# Side-chain changes in a minibinder against the Stripes inner membrane complex protein

An arginine near the target's amino terminus stands out at this site, placing a long, positively charged side chain beside a largely nonpolar helical surface. The target is the Stripes inner membrane complex protein from Plasmodiidae, and the binder is an 88-residue minibinder that meets it mainly through two helices.

Target sequence: MSPKNYSRRAVSKLLNCLSEEIEKQQPKNVIHFMVDFLCKNYGSHLRGFAHVWDVDIELEKEKKLVIEFFKSQKLTTEIAKHFINVGFDSMESLLYLNVHILDDIEKFNKVNWLPGHKIRLQQMFSNIDENVKKFYMEYEEGAKNNMDYNCIRQQANYTLPPPYEHF

Starting binder sequence: SDLFNDAGLSYEQRYQRFYQALKEAFEEVMARFEAFQQAEAEAEETGDEEAVDEAFDEVLDALMELLMVVAVGRNSGLLIPPRSQANQ

Predicted starting complex, target first:
Amino acid sequence: MSPKNYSRRAVSKLLNCLSEEIEKQQPKNVIHFMVDFLCKNYGSHLRGFAHVWDVDIELEKEKKLVIEFFKSQKLTTEIAKHFINVGFDSMESLLYLNVHILDDIEKFNKVNWLPGHKIRLQQMFSNIDENVKKFYMEYEEGAKNNMDYNCIRQQANYTLPPPYEHF
Amino acid sequence: SDLFNDAGLSYEQRYQRFYQALKEAFEEVMARFEAFQQAEAEAEETGDEEAVDEAFDEVLDALMELLMVVAVGRNSGLLIPPRSQANQ
Repeated sequence: MSPKNYSRRAVSKLLNCLSEEIEKQQPKNVIHFMVDFLCKNYGSHLRGFAHVWDVDIELEKEKKLVIEFFKSQKLTTEIAKHFINVGFDSMESLLYLNVHILDDIEKFNKVNWLPGHKIRLQQMFSNIDENVKKFYMEYEEGAKNNMDYNCIRQQANYTLPPPYEHF
Repeated sequence: SDLFNDAGLSYEQRYQRFYQALKEAFEEVMARFEAFQQAEAEAEETGDEEAVDEAFDEVLDALMELLMVVAVGRNSGLLIPPRSQANQ
């Protein structure tokens, strides 16, 4: 019962906090406000819920992040998908890619990369750690600016046990 | 987005369907939460903790449905309202 009591308090705190923020901020569109609040504060539950629908939202976010990384390196979404197709579907997986398998990736996808793109791929993966670090710094700054609505504080409160209170 | 227009529904039509699903799921969460709070209050008098557990399970089910709708909409690009509704 202790895990159930923790869950009751955590969910109640989240829903009460959402209601209080709606009353305080008086948003013009409550539904848009609620969605933004949940996306910022409820990411771990979104991951579990997407599994029920055969959609893993955290994996889809990782795939989108991989696509954005390739675009930041002046490569195309289609080239990024060639890597995703063979299992390089997270930023971490790119760190372990061996440059020597680029030909295998090209062959598996039955495509012919333009020579300039292939050179860019070789250069990108030769310095992959630095390129990924730079991307995260730029991406984290953008994500932080878009998510500075009180969500980080709310998410931290949700993932910590609420203070236990006797009457 | 042009691909979705070729599927026979405009972006605005798909957004309105999505928005109604969000609204209904959110209203259900809040209704179940009120019922749970009522069950908690009644259990203080009756000791019926099983009713509280059932009511909370319904809150979780409703919340999972809402989160699923949000996740699908986010993955489908439907969380950005049409320009005509962005001013509202």

All structures and effects on binding described here are computed predictions, not laboratory measurements. The arginine is target Arg8. Each step changes one binder residue and is compared with the reference, meaning the best design up to that point.

## The central helical face

Step 1 introduces p.Gln37Glu in helix 1, and the modelled interface deteriorates sharply. Binder Gln37 only grazes target Asn16, yet the glutamate variant cannot be placed on the target with confidence. A negative charge may be unwelcome where a neutral amide is tolerated, but so light a contact does not explain so large an effect. The starting design remains the reference.

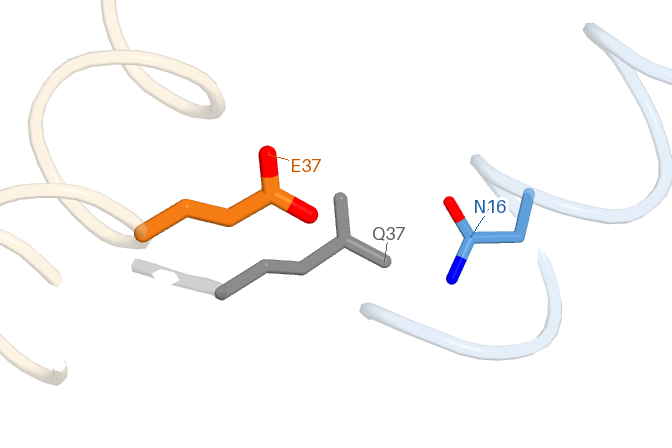
The p.Gln37Glu change beside target Asn16, with the old side chain in gray, the new one in orange and the target residue in blue. Dashes in these pictures mark polar contacts in a single prediction; the text counts only contacts that most of the models share.

With p.Leu66Arg in helix 2, step 2, the modelled interface deteriorates severely. Binder Leu66 rests against target Met34 and Leu38, whereas the arginine variant has no reliable binding geometry. These nonpolar partners probably cannot compensate a charged group for the water it would shed. Leu66 is retained.

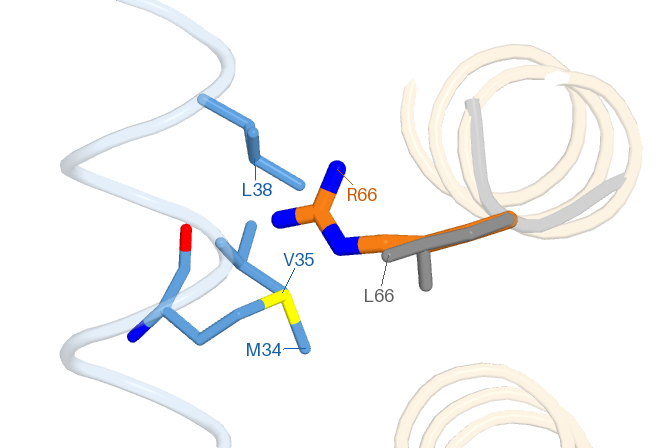
The p.Leu66Arg change with target Met34, Val35 and Leu38.

Step 3 makes p.Leu67Phe in helix 2, and the modelled interface improves. The leucine contacts target Tyr42 and Phe49; the phenylalanine keeps Phe49 and exchanges Tyr42 for Leu38 and Leu46. The binder also shifts, bringing its Tyr19 into closer contact with target Asn29. The larger ring plausibly fills this hydrophobic pocket more completely. This variant becomes the reference.

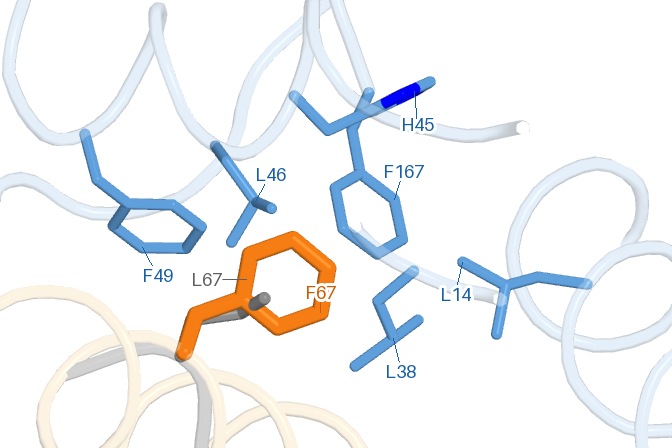
The p.Leu67Phe change among target Leu14, Leu38, His45, Leu46, Phe49 and Phe167.

## The amino-terminal loop and the nonpolar patches

In step 4, p.Ala7Asp leaves the modelled interface essentially unchanged. Neither residue at this loop position holds a steady contact with the target, although the binder's placement shifts. The added carboxylate presumably stays in water, and it is not carried forward.

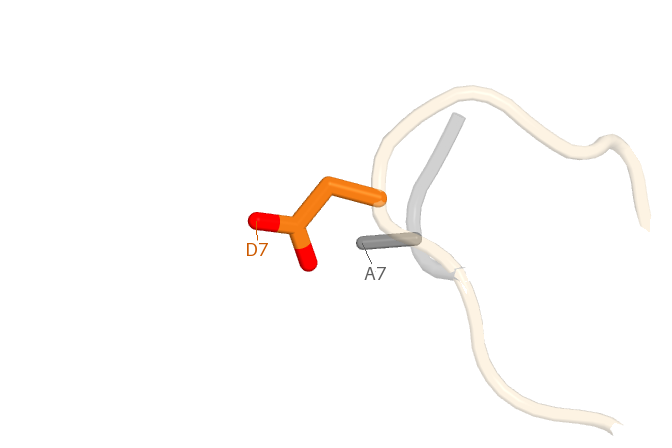
The p.Ala7Asp change, with no target residue close enough to draw.

The p.Phe67Tyr change is step 5, and the modelled interface deteriorates. Tyrosine keeps the phenylalanine's contacts with target Leu38 and Leu46 but meets Tyr42 in place of Phe49. As the binder moves, its Tyr19 stops packing against target Asn29. The two rings differ only by a hydroxyl, which suggests that the pocket accommodates a polar tip poorly. Phe67 stays.

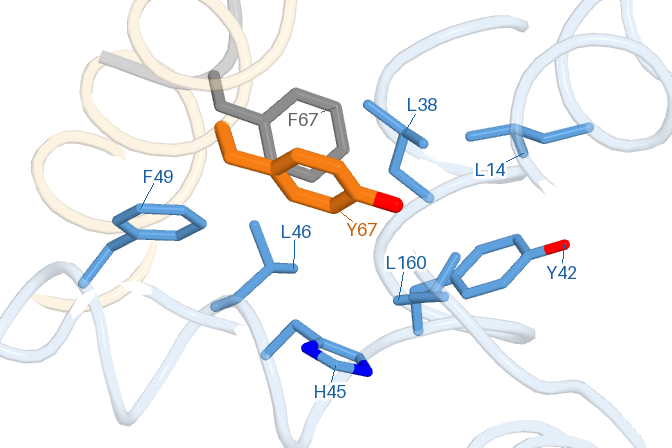
The p.Phe67Tyr change with target residues including Leu38, Tyr42, Leu46 and Phe49.

After p.Leu22Tyr in helix 1, step 6, the modelled interface deteriorates markedly. Binder Leu22 lies against target Ile31 and Val35, and no dependable complex is predicted with tyrosine. A long, rigid ring probably crowds these branched side chains where the helices approach each other. The reference stands.

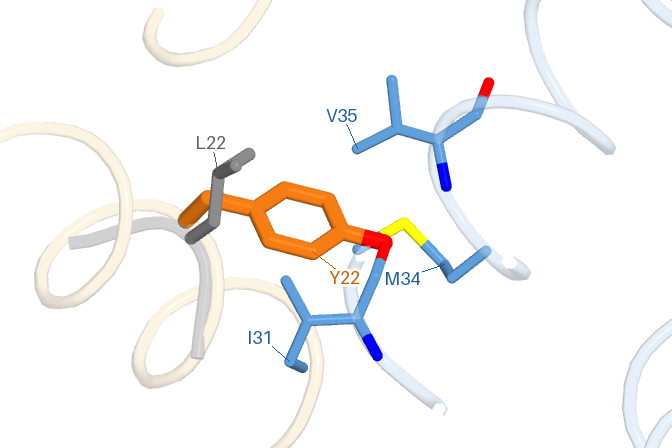
The p.Leu22Tyr change facing target Ile31, Met34 and Val35.

## Around target Arg8 and Val11

Step 7 brings p.Phe36Ser to helix 1, and the modelled interface deteriorates. Binder Phe36 leans on target Arg8, while serine finds no lasting partner. An aromatic face can cover much of an arginine side chain, and that cover appears to be worth more than the packing that binder Asp53 gains against target Lys4 in the shifted complex. Phe36 is kept.

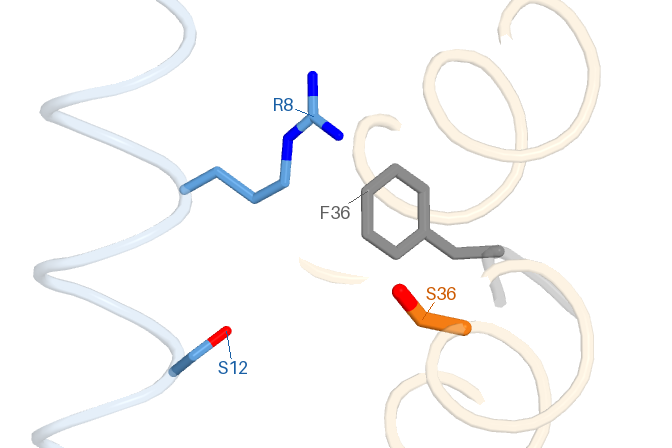
The p.Phe36Ser change beside target Arg8 and Ser12.

With p.Leu60Tyr in helix 2, step 8, the modelled interface improves. Both side chains merely brush target Val11, so the direct contacts do not account for the result. The binder repositions, however, and its Glu40 forms a salt bridge with target Arg8, so the benefit may be indirect. Tyr60 joins Phe67 in the reference.

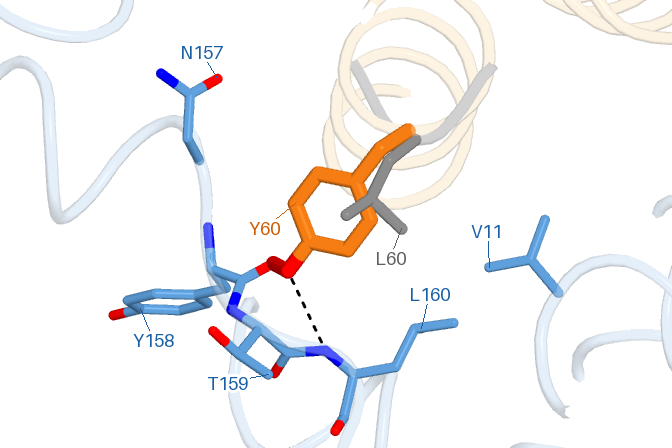
The p.Leu60Tyr change with target Val11, Asn157, Tyr158, Thr159 and Leu160.

## The acidic flank of helix 2

Step 9, p.Glu65Asp, has no appreciable effect on the modelled interface. The side chain becomes one carbon shorter and keeps its charge. The binder settles differently, but neither acid engages the target consistently, which probably makes the length unimportant. The reference keeps Glu65.

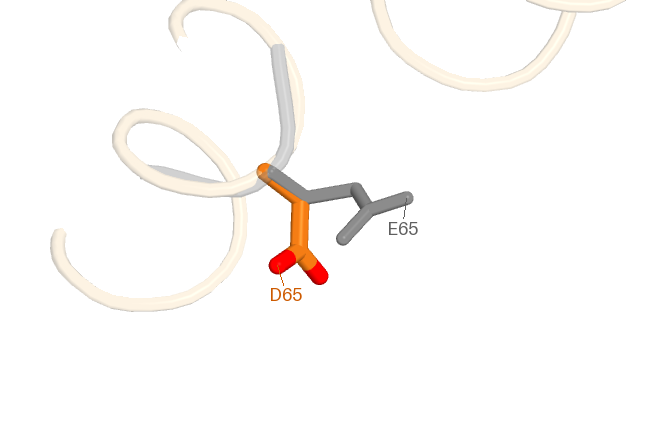
The p.Glu65Asp change, with no target residue within drawing range.

Under p.Asp61Ser, step 10, the modelled interface holds level. Aspartate and serine both lack a stable target partner, despite some movement of the binder. This negative charge seems dispensable, but its removal brings no gain and is not adopted.

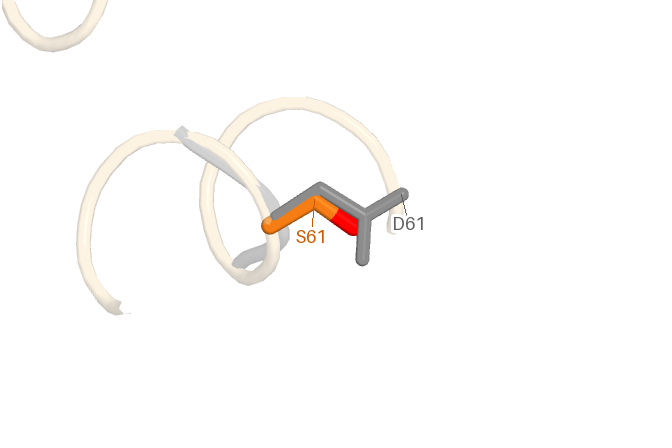
The p.Asp61Ser change, with no target residue near enough to appear.

Step 11 reverses a charge with p.Glu65Arg, and the modelled interface deteriorates. Unlike the unpaired glutamate, the arginine lies against target Asp104 and forms a salt bridge with it. In the altered arrangement, binder Asp61 hydrogen-bonds to target Asn98, and binder Met68 reaches target Val86 and Phe88. Meanwhile, binder Met64 and Phe67 both leave target Phe49, and binder Phe26 leaves target Val30. The new ion pair may draw the binder away from more valuable hydrophobic packing. The change is discarded.

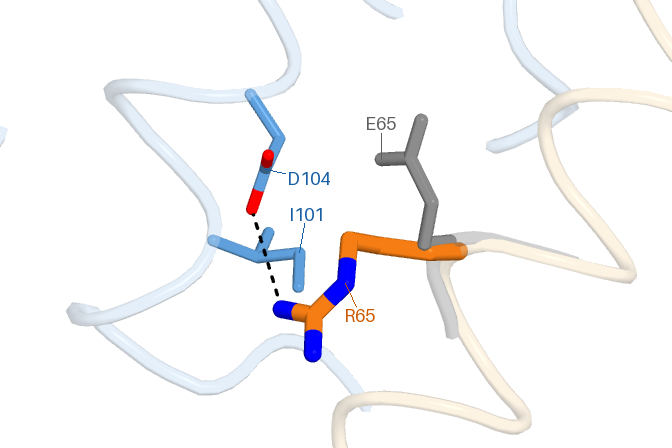
The p.Glu65Arg change near target Ile101 and Asp104.

## The target's first helix and the interface rim

In step 12, p.Phe33Val in helix 1 makes the modelled interface deteriorate steeply. Binder Phe33 spans target Ser12, Leu15 and Asn16; with valine, the binder's position becomes uncertain. Valine is also nonpolar, but it is probably too short to cover this stretch, and its branched shape is less suited to a helix. Phe33 remains.

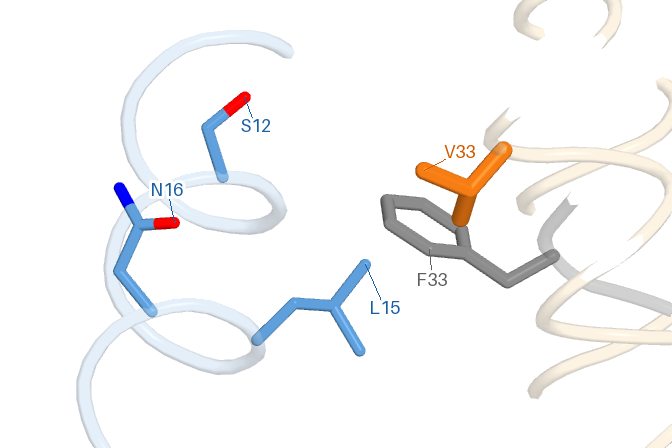
The p.Phe33Val change opposite target Ser12, Leu15 and Asn16.

Step 13 places p.Glu49Trp in helix 2, and the modelled interface is about as good as before. Binder Glu49, which pairs with target Arg8 in the starting design, only skims it in the current reference. Tryptophan finds no steady contact. The binder shifts and its Glu40 loses the salt bridge to target Arg8 at no evident cost, which casts doubt on that bridge as the explanation for step 8. Glu49 is retained.

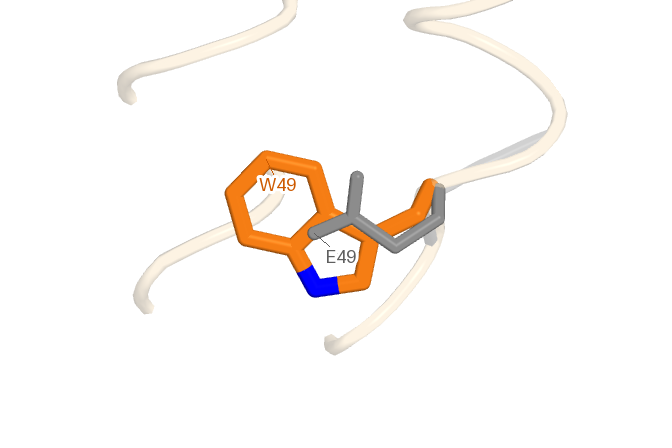
The p.Glu49Trp change, with no target residue close enough to show.

With p.Glu65Met, step 14, the modelled interface neither improves nor deteriorates noticeably. The binder moves, but methionine, like glutamate, makes no persistent target contact. Since losing the acid is tolerated, the result of step 11 more likely reflects what arginine adds. The reference is unchanged.

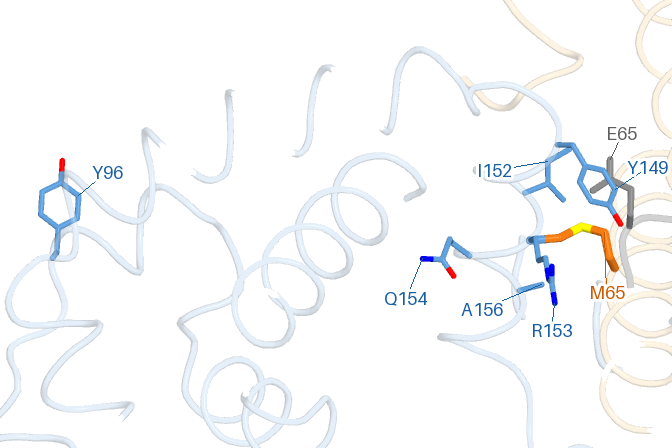
The p.Glu65Met change with target residues including Tyr96, Tyr149, Ile152 and Arg153.

Step 15 is p.Leu63Glu in helix 2, and the modelled interface deteriorates greatly. Binder Leu63 sits against target Val11, while the glutamate variant yields no trustworthy arrangement of the two chains. As at binder position 66, the likely cause is a charge forced onto a nonpolar surface. Leu63 stays.

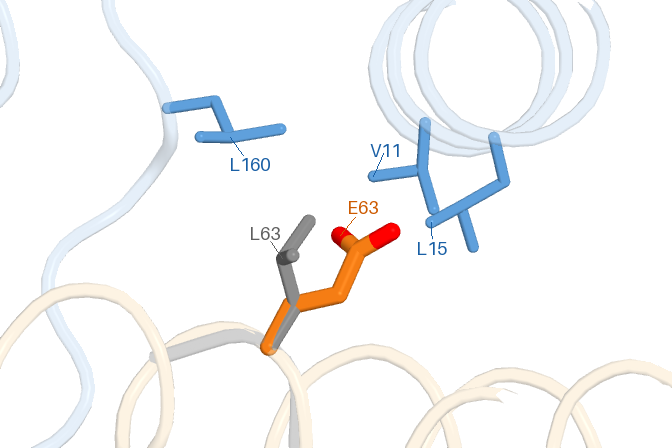
The p.Leu63Glu change with target Val11, Leu15 and Leu160.

## The early turns of the two binder helices

In step 16, p.Gln13Glu in helix 1 leaves the modelled interface much the same. The binder's placement varies, but neither the amide nor the acid has a regular target partner. The contrast with the same exchange at binder position 37 suggests that the cost of a charge depends on its surroundings. Gln13 is kept.

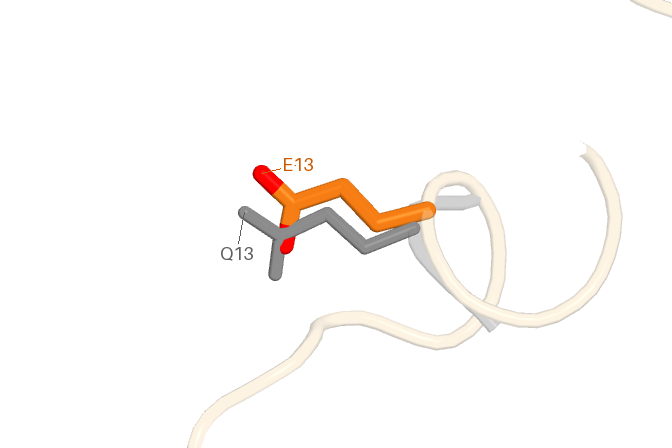
The p.Gln13Glu change, with no target residue near enough to draw.

Step 17 introduces p.Leu22Ala in helix 1, and the modelled interface improves. Where leucine presses against target Ile31 and Val35, alanine makes only glancing contact with Ile31 and Met34, and binder Phe18 now packs against target Val35. Taken with the tyrosine result, this suggests a tight space in which a small residue lets its neighbors fit better. Ala22 enters the reference alongside Tyr60 and Phe67.

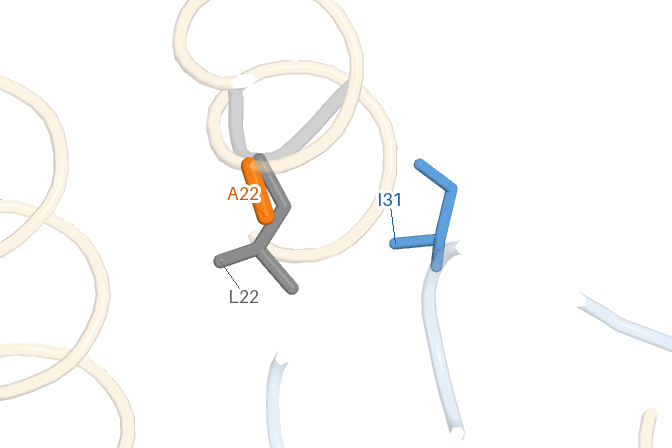
The p.Leu22Ala change beside target Ile31.

Following p.Phe56Thr in helix 2, step 18, the modelled interface deteriorates. Binder Phe56 covers target Ser7, Arg8 and Val11, of which threonine retains only Arg8. Binder Val59 gains contact with target Val11, and binder Leu79 with target Cys39, but these apparently cannot replace the broad ring. Phe56 is retained.

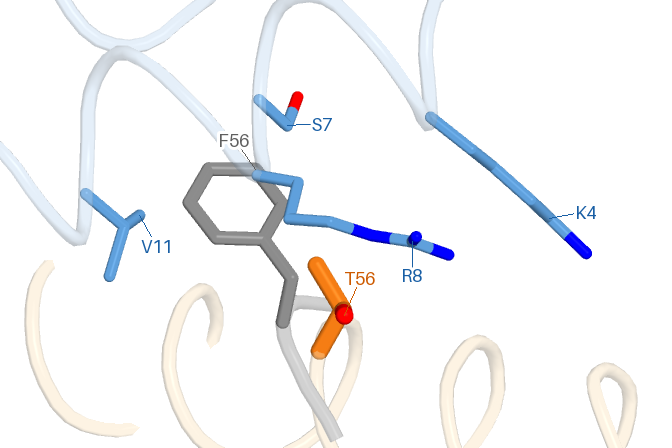
The p.Phe56Thr change with target Lys4, Ser7, Arg8 and Val11.

## The interface as a whole

The best design overall carries p.Leu22Ala/p.Leu60Tyr/p.Leu67Phe. Its modelled interface improves greatly on that of the starting design and is predicted with confidence.

Final binder sequence: SDLFNDAGLSYEQRYQRFYQAAKEAFEEVMARFEAFQQAEAEAEETGDEEAVDEAFDEVYDALMELFMVVAVGRNSGLLIPPRSQANQ

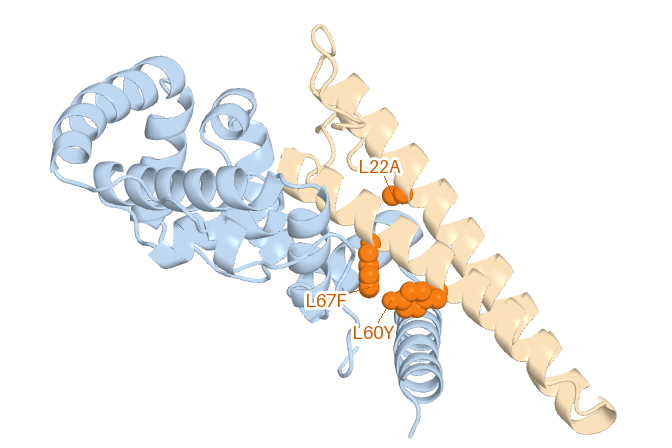
The whole final complex, with the target in pale blue, the binder in pale orange and the side chains of p.Leu22Ala/p.Leu60Tyr/p.Leu67Phe as orange spheres.

The predictions favor a broad hydrophobic face, with binder Phe33, Phe36 and Phe56 along the target's first helix, Leu63 against target Val11, and Leu66 against target Met34 and Leu38. At binder position 67, phenylalanine suits the pocket around target Leu46 and Phe49 better than leucine or tyrosine. A small side chain is preferred at position 22, opposite target Ile31, and tyrosine is preferred to leucine at position 60 for unclear reasons.

Other modelled contacts are untested by these steps. Binder Phe26 packs among target Leu18, Val30, Ile31 and Met34, binder Tyr15 and Tyr19 hydrogen-bond to target His32 and Asn29 respectively, and the binder's carboxy-terminal loop meets target Val86, Gly87, His100 and Ile101.

The predictions disfavor charged replacements for binder Leu63 and Leu66, glutamate at position 37, a bulky ring at position 22, and small residues at positions 33, 36 and 56. Positions 7, 13, 49 and 61 tolerate the changes tried, as does position 65 except for arginine, whose new salt bridge comes with lost packing against target Phe49.